# Designing a nanobody against XisI

The target is the XisI protein from Poribacteria bacterium.

Target sequence: MDRQRVVGRDYPSIIKQILTEYSQIKPANGEFEQEVIFDDTGKHYQLLQIGWIEGKKRVFRPVIHIDIKEDRIWIQYDGIEDGVTRELLAAGIPKDKIVLGFHSPSMRKYTEYAVE

Starting nanobody (VHH), numbered sequentially along the chain: EVQLVESGGGLVQPGGSLRLSCAASGRTSSVFRMGWFRQAPGQEREFVALIKVKFGTTDYSDSAKGRFTISRDNAKNTVYLQMNSLKPEDTGVYFCAARAFLSKDWDYWGQGTQVTVSS

This is the structural model for those sequences.
Amino acid sequence: MDRQRVVGRDYPSIIKQILTEYSQIKPANGEFEQEVIFDDTGKHYQLLQIGWIEGKKRVFRPVIHIDIKEDRIWIQYDGIEDGVTRELLAAGIPKDKIVLGFHSPSMRKYTEYAVE
Amino acid sequence: EVQLVESGGGLVQPGGSLRLSCAASGRTSSVFRMGWFRQAPGQEREFVALIKVKFGTTDYSDSAKGRFTISRDNAKNTVYLQMNSLKPEDTGVYFCAARAFLSKDWDYWGQGTQVTVSS
Repeated sequence: MDRQRVVGRDYPSIIKQILTEYSQIKPANGEFEQEVIFDDTGKHYQLLQIGWIEGKKRVFRPVIHIDIKEDRIWIQYDGIEDGVTRELLAAGIPKDKIVLGFHSPSMRKYTEYAVE
Repeated sequence: EVQLVESGGGLVQPGGSLRLSCAASGRTSSVFRMGWFRQAPGQEREFVALIKVKFGTTDYSDSAKGRFTISRDNAKNTVYLQMNSLKPEDTGVYFCAARAFLSKDWDYWGQGTQVTVSS
């Protein structure tokens, strides 16, 4: 039996909940906001940081970007220093369903996560 | 700013237990992680445990795993460190620390609470 079927969880719903919770954390600098962008058709899920540095320098950048490809969760960008993977694991997503997409293919074999 | 106040330290016998508390006040809405560090005399400050306060996910040092539990009460802006099976090498000053979202380092520190494990 596939772990995806046994879990019975909707991966998009888990990812969207985690990203939404991150978006609610107030930045230390009040000039920043976080926005989420969810594309359920394409299976793309992103948390963005938008704002200004000292009122002069524009900030517009990803904080987290996750794709679902087939039955794998690809973390394409993770600006969370100790990783968003801990929240995915705590939600019951197995390590072999998570790909650290920000690592090169050759580097992924040295992690405990899926290589593809 | 964020202020952190530790409590619960004291003298305890080997094998005993203590529960440390760290109350956060001020601009706590930006706090992403809270954690505990400790420092014995003449030693570098070392990581003990952390919690992502919004999510409840935790991490522990090797020396803390299995004996210590970090937990939170978000209504009180407080984290706890339950320390069981205490050993003399756990003796030191325990510091609460907090880290803002997307910060590169631990931004806020308490003044520390002494834990002494001896007979």

All structures and binding effects described here are computed predictions, not measurements.

## 1. K52A and K104Y

Binder Lys52, in CDR2, hydrogen-bonds to the target's Tyr22 and Gly83 backbone and forms a salt bridge with Glu87. Lys104, in CDR3, has no steady partner. Carrying K52A and K104Y, the complex is predicted to be less stable than with the starting design, which remains the template, our best design so far.

The mutant cannot be placed reliably on the target. Alanine offers none of lysine's polar interactions, a plausible cost, though Tyr104 may also contribute.

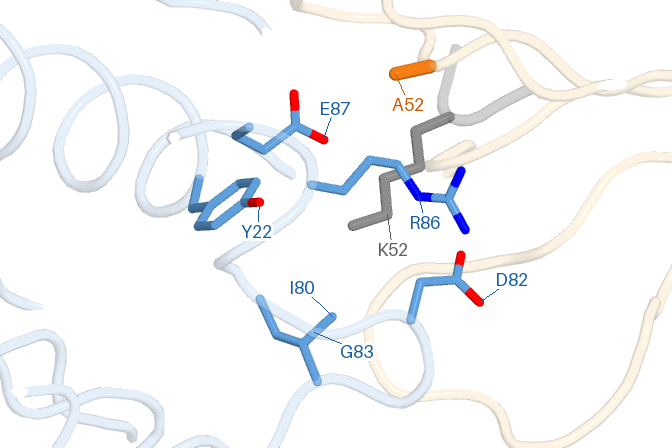
K52A near target Tyr22, Gly83 and Glu87, with the old side chain gray, the new one orange and target residues blue. Dashes in these pictures mark polar contacts in a single prediction; a bond that most other predictions lack is treated as absent in the text.

## 2. F55Q, T57S and D59Y

In CDR2, Phe55 rests against target Glu21, Tyr22 and Glu87, Thr57 touches Arg86 and hydrogen-bonds to Glu87, and Asp59 pairs with Arg86. The computed verdict on this mutant is detrimental, so the template stays.

No dependable binding geometry emerges. The substitutions remove a hydrophobic ring, a methyl group and a negative charge together, and any of these losses could matter.

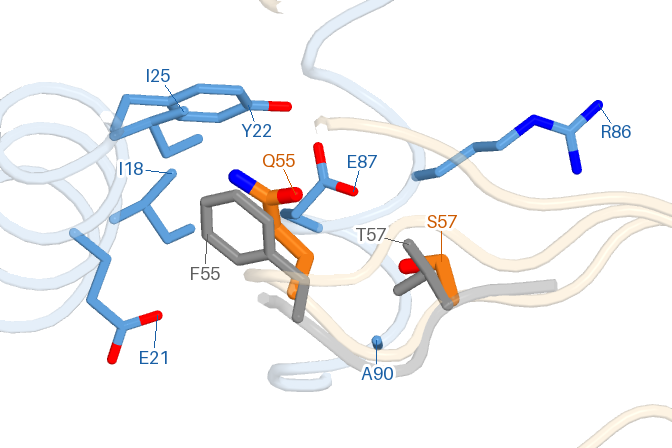
F55Q and T57S, laid onto the template's pose, near target Glu21, Tyr22, Arg86 and Glu87.

## 3. T57E and F101T

Binder Thr57 hydrogen-bonds to target Glu87, while Phe101, in CDR3, lies among Tyr22, Ile25, Gln34 and Ile80. Were the binder to take on T57E and F101T, the predicted result would be a loss of binding strength, and neither is kept.

The mutant's position is uncertain. Glutamate would probably repel Glu87, and the small, polar threonine would cover the largely hydrophobic patch poorly.

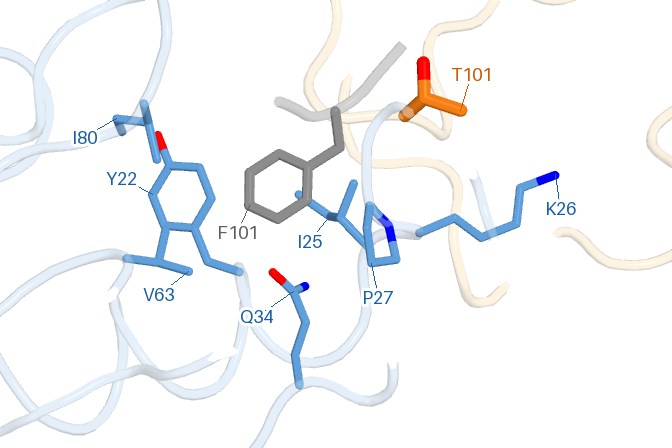
F101T among target Tyr22, Ile25, Gln34 and Ile80.

## 4. R33H and R99H

Arg33 in CDR1 and Arg99 in CDR3 form salt bridges with target Asp82 and Glu81, respectively. With both changed to histidine, the modelled complex appears less stable than the template's, and the arginines stay.

The prediction settles on no trustworthy arrangement. Histidine is shorter and mostly uncharged, so losing both bridges at once may be responsible.

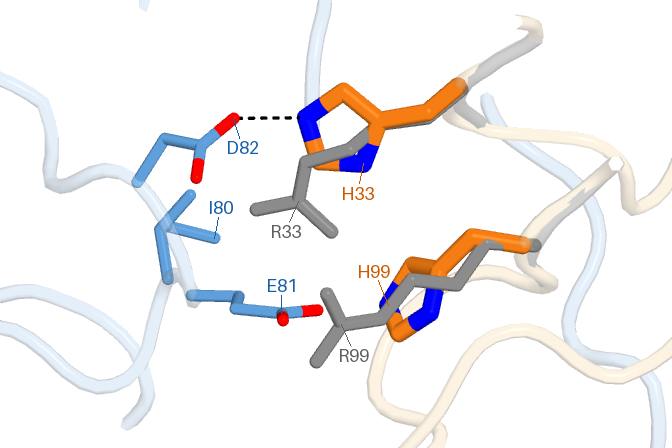
R33H and R99H near target Glu81 and Asp82.

## 5. K52T and F55L

Binder Lys52 reaches target Tyr22, Gly83 and Glu87, and Phe55 lies against Glu21, Tyr22 and Glu87. The predicted verdict on K52T with F55L is strongly beneficial, and this mutant becomes the template.

Thr52 hydrogen-bonds to Glu87, while Leu55 keeps the ring's partners and adds Ile18. Binder Thr57 now reaches Ala90 and Arg99 pairs with Asp82, although Ser30 leaves Ala28 and Arg33 comes near the like-charged Arg86. Smaller side chains may let CDR2 settle better against the target's helices. Lysine is evidently dispensable at 52, and threonine keeps a polar link that alanine cannot make, but the two substitutions share the credit.

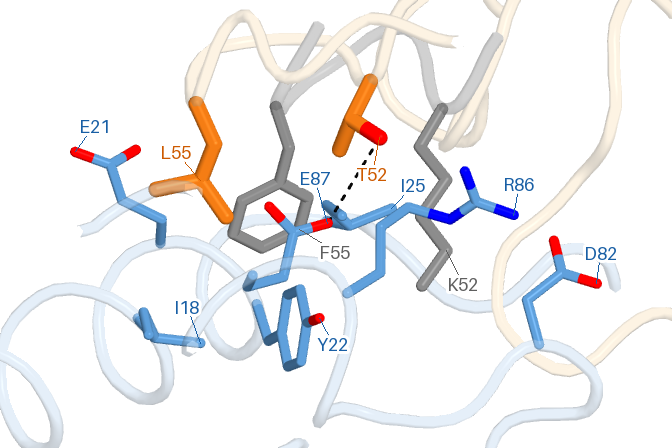
F55L and K52T near target Ile18, Glu21, Tyr22 and Glu87.

## 6. R27K, R33H and L55I

In CDR1, Arg27 grazes target Pro27 and Ala28, and Arg33 bridges to Asp82 and Glu87 while sitting near Arg86. Binder Leu55 touches Ile18, Glu21, Tyr22 and Glu87. Adopting these substitutions would, by prediction, weaken binding, so the template is unchanged.

Lys27 has no lasting contact, His33 only brushes Asp82 and Arg86, and Ile55 misses Ile18. Binder Ser30 regains Ala28. Isoleucine branches closer to the backbone than leucine and may fit the helix less well, though its effect is not isolated.

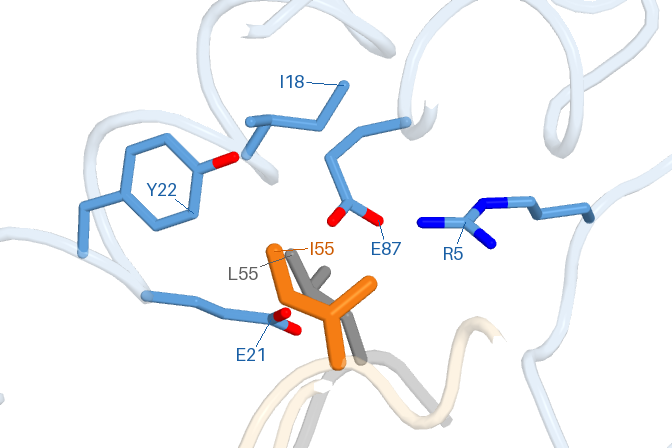
L55I near target Ile18, Glu21, Tyr22 and Glu87.

## 7. D59S and L102V

Binder Asp59 forms a salt bridge with target Arg86, and Leu102, in CDR3, touches Val63 and Ile80. Carrying D59S and L102V, the complex is computed to be less stable than the template's, and both are dropped.

Ser59 offers Arg86 only a neutral hydrogen bond, and the shorter Val102 no longer reaches Val63. Binder Lys54 gains Gln24, but Leu55 loses Tyr22 and Arg99 loses its bridge to Asp82. Weaker charge pairing and thinner hydrophobic contact are both likely costs.

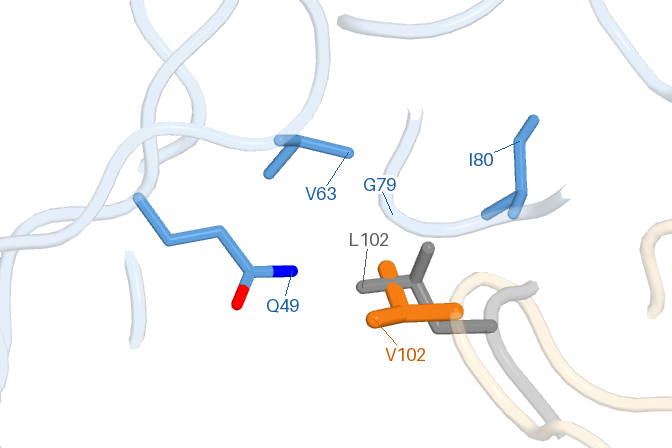
L102V near target Val63 and Ile80.

## 8. L55F and F101L

Binder Leu55 sits against target Ile18, Glu21, Tyr22 and Glu87, while Phe101 spans Tyr22, Ile25, Gln34, Leu47, Val63 and Ile80. This exchange is predicted to be detrimental and is not carried forward.

Phe55 has the same partners as leucine, but Leu101 gives up Gln34, Leu47 and Val63. The binder's Thr57 also loses Ala90, and its Arg99 loses the Asp82 bridge. Reduced coverage at 101 may contribute, but the loss could depend on the combination.

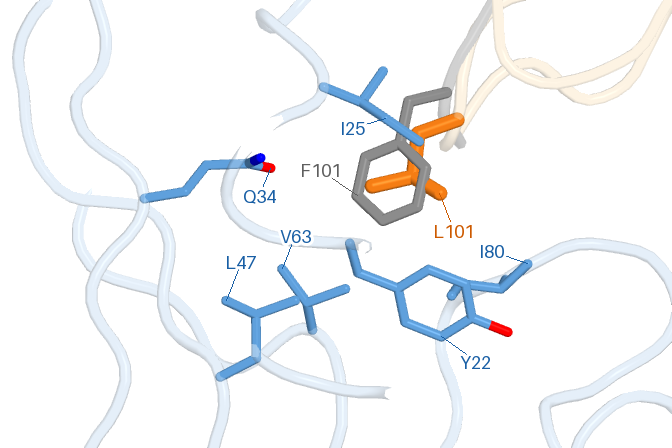
F101L among target Tyr22, Ile25, Gln34, Leu47, Val63 and Ile80.

## 9. R33D and L102W

Binder Arg33 lies among target Asp82, Glu87 and Arg86, and Leu102 touches Val63 and Ile80. Were the binder to take on R33D and L102W, we would expect weaker binding, so the template stands.

Asp33 finds no stable partner. Trp102 keeps Val63 but trades Ile80 for Arg61 and Gly79. Small contacts appear elsewhere, while binder Phe32 loses Ile25, Leu55 loses Tyr22 and Arg99 loses its Asp82 bridge. The bulky indole may fit poorly in leucine's place.

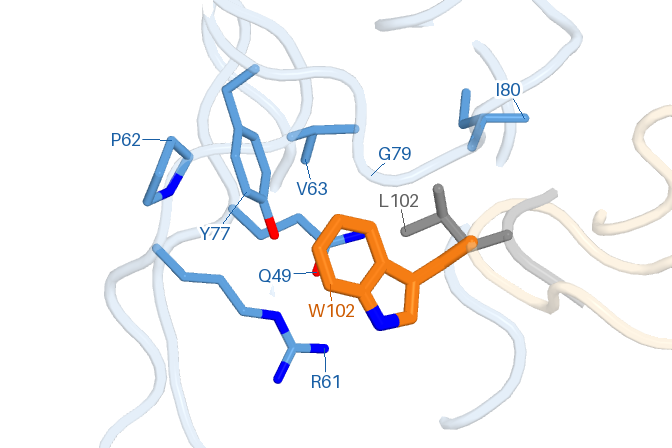
L102W near target Arg61, Val63, Gly79 and Ile80.

## 10. F32W and T57R

Phe32, in CDR1, contacts target Tyr22, Ile25 and Ile80. Binder Thr57 rests on Arg86, Glu87 and Ala90 and hydrogen-bonds to Glu87. With F32W and T57R, the predicted complex appears less stable than the template's, and we keep neither.

Trp32 gains no partners, and binder Phe101 loses Val63. Arg57 forms a salt bridge with Glu87 but also approaches Arg86. Because the target presents opposite charges side by side, either charge at 57 probably meets repulsion, consistent with T57E.

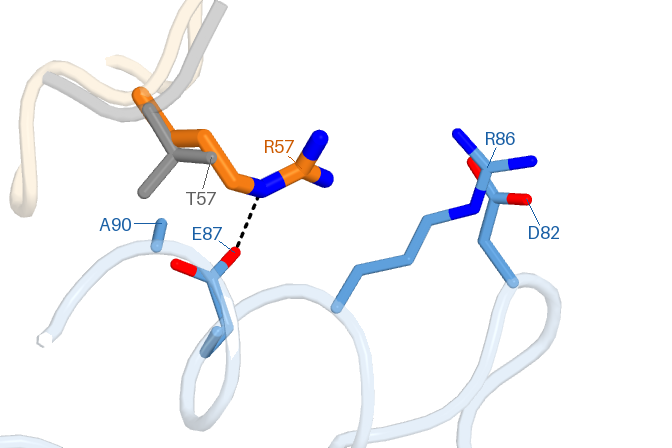
T57R near target Arg86, Glu87 and Ala90.

## 11. V31I and K54R

Val31, in CDR1, just brushes target Ile25, and Lys54, in CDR2, makes only glancing contact with Glu21 and Gln24. The computed verdict is beneficial, and both substitutions enter the template.

Ile31 remains marginal. Arg54 lies against Glu21 and Gln24, forming a salt bridge with Glu21 and a hydrogen bond to its backbone. Its broad guanidinium group can serve several acceptors at once, making K54R the likelier source of the gain, though it is not tested alone.

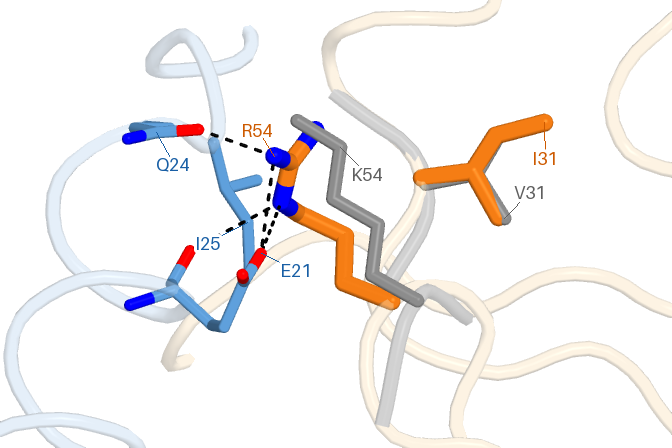
K54R and V31I near target Glu21, Gln24 and Ile25.

## 12. R54Y and F101R

Binder Arg54 engages target Glu21 and Gln24, and Phe101 fills the patch around Tyr22, Ile25, Val63 and Ile80. Taking on R54Y and F101R would bring a large predicted loss of binding, so the template holds.

No credible docking arrangement is found. Tyrosine cannot make the salt bridge, and arginine would put a charge into mostly nonpolar surroundings; both probably hurt.

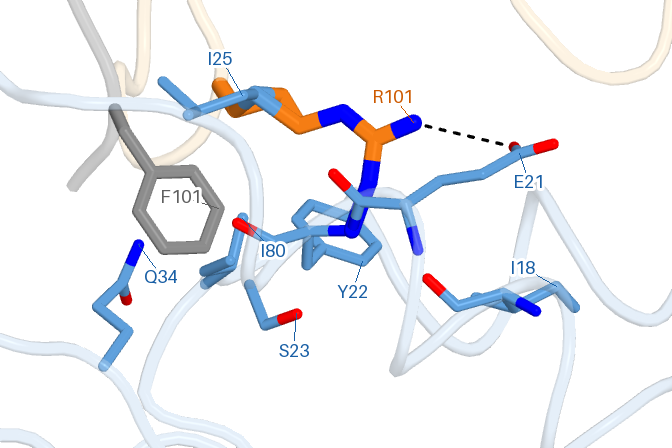
F101R near target Tyr22, Ile25, Gln34 and Ile80.

## 13. R99Y and L102F

Binder Arg99 pairs with target Asp82, and Leu102 touches Val63 and Ile80. Carrying these aromatic substitutions, the modelled complex appears less stable than the template's, and they are set aside.

Tyr99 only skims Glu81, whereas Phe102 adds Gln34 and Gln49. Binder Phe32 shifts from Ile25 to Gly83, Leu55 loses Tyr22, and Arg54 loses its backbone hydrogen bond. The added contacts apparently fail to repay these losses and the missing charge beside the target's acidic residues.

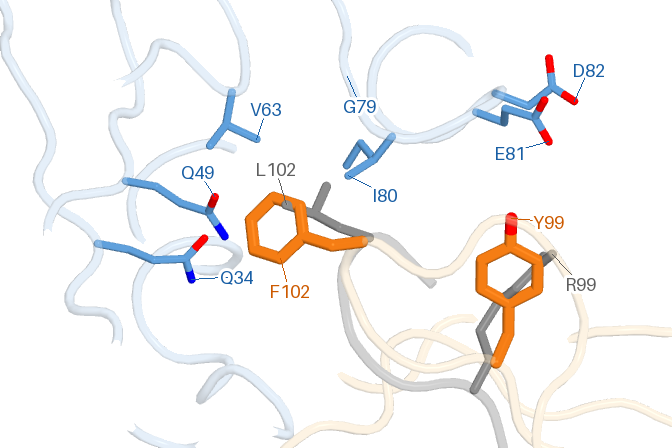
L102F and R99Y near target Gln49, Val63, Ile80, Glu81 and Asp82.

## 14. R33D and F101L

Binder Arg33 bridges to target Asp82 and Glu87 beside Arg86, and Phe101 covers the patch from Tyr22 to Val63 and Ile80. The predicted verdict on this pairing is roughly inconsequential, and the template is retained.

Asp33 has no steady partner, Leu101 keeps only Ile25 and Ile80, and several CDR2 contacts thin out, while binder Leu102 gains Gly79. The contacts do not explain the tie. Relief of repulsion from Arg86 might offset the losses; in any case, neither Arg33 nor Phe101 appears indispensable.

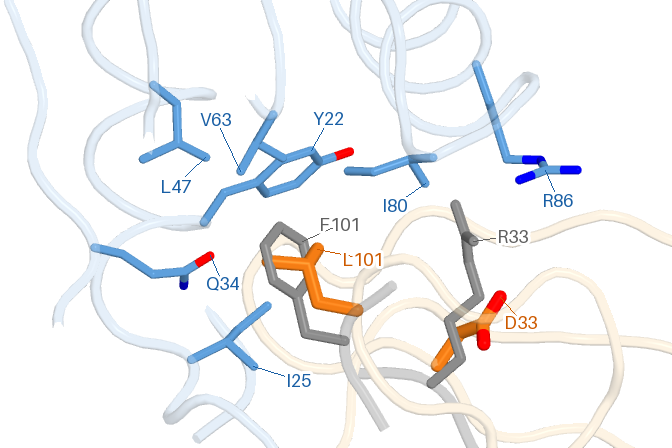
F101L and R33D near target Tyr22, Ile25, Ile80 and Arg86.

## 15. T52F and L55F

Binder Thr52 hydrogen-bonds to target Glu87, and Leu55 touches Ile18, Glu21, Tyr22 and Glu87. Were both to become phenylalanine, the expected result would be a large loss of binding, so neither changes in the template.

Phe52 contacts Tyr22, Ile25 and Glu87 but cannot make the hydrogen bond, while Phe55 keeps leucine's partners. Two neighbouring rings may crowd CDR2 and cover the Glu87 carboxylate without satisfying it.

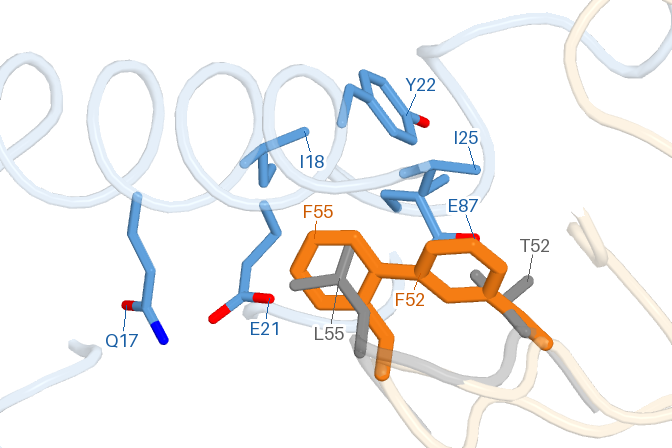
L55F and T52F near target Ile18, Tyr22, Ile25 and Glu87.

## 16. R33E and L55F

Binder Arg33 is attracted to target Asp82 and Glu87 but faces Arg86, and Leu55 lies on the helix bearing Ile18. Carrying R33E and L55F, the complex is predicted to be about as stable as the template's, which we keep.

Glu33 forms a salt bridge with Arg86, and Phe55 additionally reaches Arg5 and Val6. Binder Ser30 gains Ala28, but Phe32 loses Ile25, Arg54 loses its backbone hydrogen bond and Asp59 stops packing against Arg86. Gains and losses may cancel. Phe55 is tolerable here, which points toward Phe52 in the previous mutant.

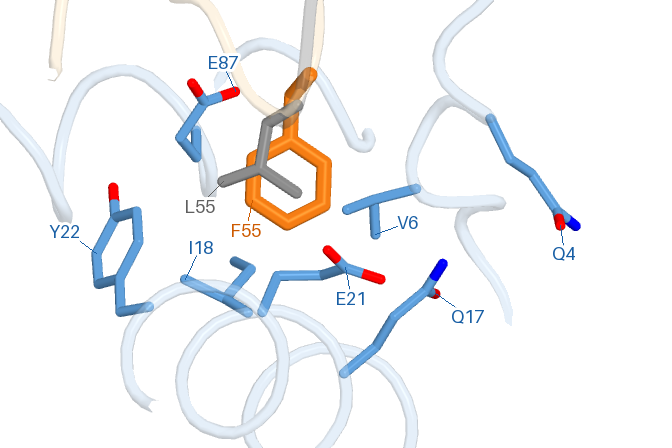
L55F near target Val6, Ile18, Glu21, Tyr22 and Glu87.

## 17. S29R, R33Q and D105G

Ser29, in CDR1, touches target Lys26 and shares a backbone-to-backbone hydrogen bond with it. Binder Arg33 sits among Asp82, Glu87 and Arg86, and Asp105, in CDR3, has no lasting contact. The computed verdict is beneficial, and this mutant becomes the template.

Arg29 preserves serine's interactions, Gln33 merely grazes Arg86, and Gly105 stays free of the target. Binder Ser30 gains Ala28, Phe32 moves from Ile25 to Gly83, and Arg99 hydrogen-bonds to the Ile80 backbone, while Leu55 loses Tyr22 and Asp59 no longer packs against Arg86. A neutral residue may suit the mixed charges around 33, and glycine may let CDR3 adjust, but the contacts single out no cause.

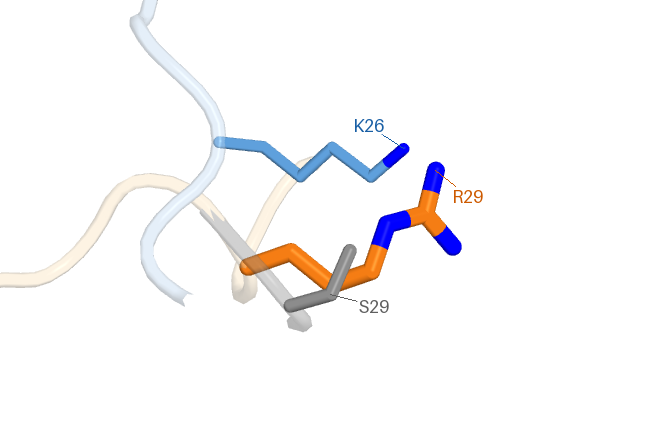
S29R beside target Lys26.

## What the target wants from a binder

The best design carries S29R, V31I, R33Q, K52T, K54R, F55L and D105G, and is predicted to bind far better than the start, with a confidently modelled interface.

Final sequence: EVQLVESGGGLVQPGGSLRLSCAASGRTRSIFQMGWFRQAPGQEREFVALITVRLGTTDYSDSAKGRFTISRDNAKNTVYLQMNSLKPEDTGVYFCAARAFLSKGWDYWGQGTQVTVSS

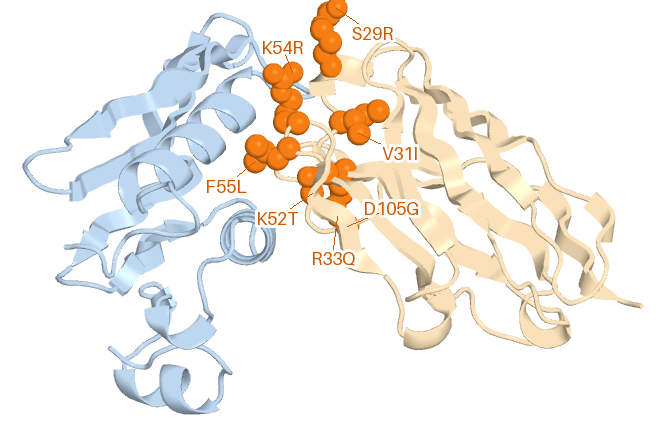
The final complex, with the target pale blue, the binder pale orange and side chains that differ from the start as orange spheres.

Every mutant combines substitutions, so preferences at single positions are inferences. The predictions favor hydrophobic cover for the target's Tyr22, Ile25, Val63 and Ile80, supplied by binder Phe32, Phe101 and Leu102. Leucine at 101 is tolerated in one combination, whereas threonine or arginine there, and smaller or larger residues at 102, appear only in poorer mutants.

Along the target's helices, they favor compact hydroxyl-bearing threonines at binder positions 52 and 57 for Glu87, leucine at 55 against Ile18, arginine at 54 for Glu21 and aspartate at 59 for Arg86. Arginine is also preferred at 99, beside the loop carrying Ile80 and Glu81. CDR1 holds the target's Lys26 and Ala28 largely through backbone hydrogen bonds, and position 33 needs no charge.

The predictions argue against a ring at 52, either charge at 57, a charge in the hydrophobic patch, and trading salt bridges at 54, 59 or 99 for aromatic bulk.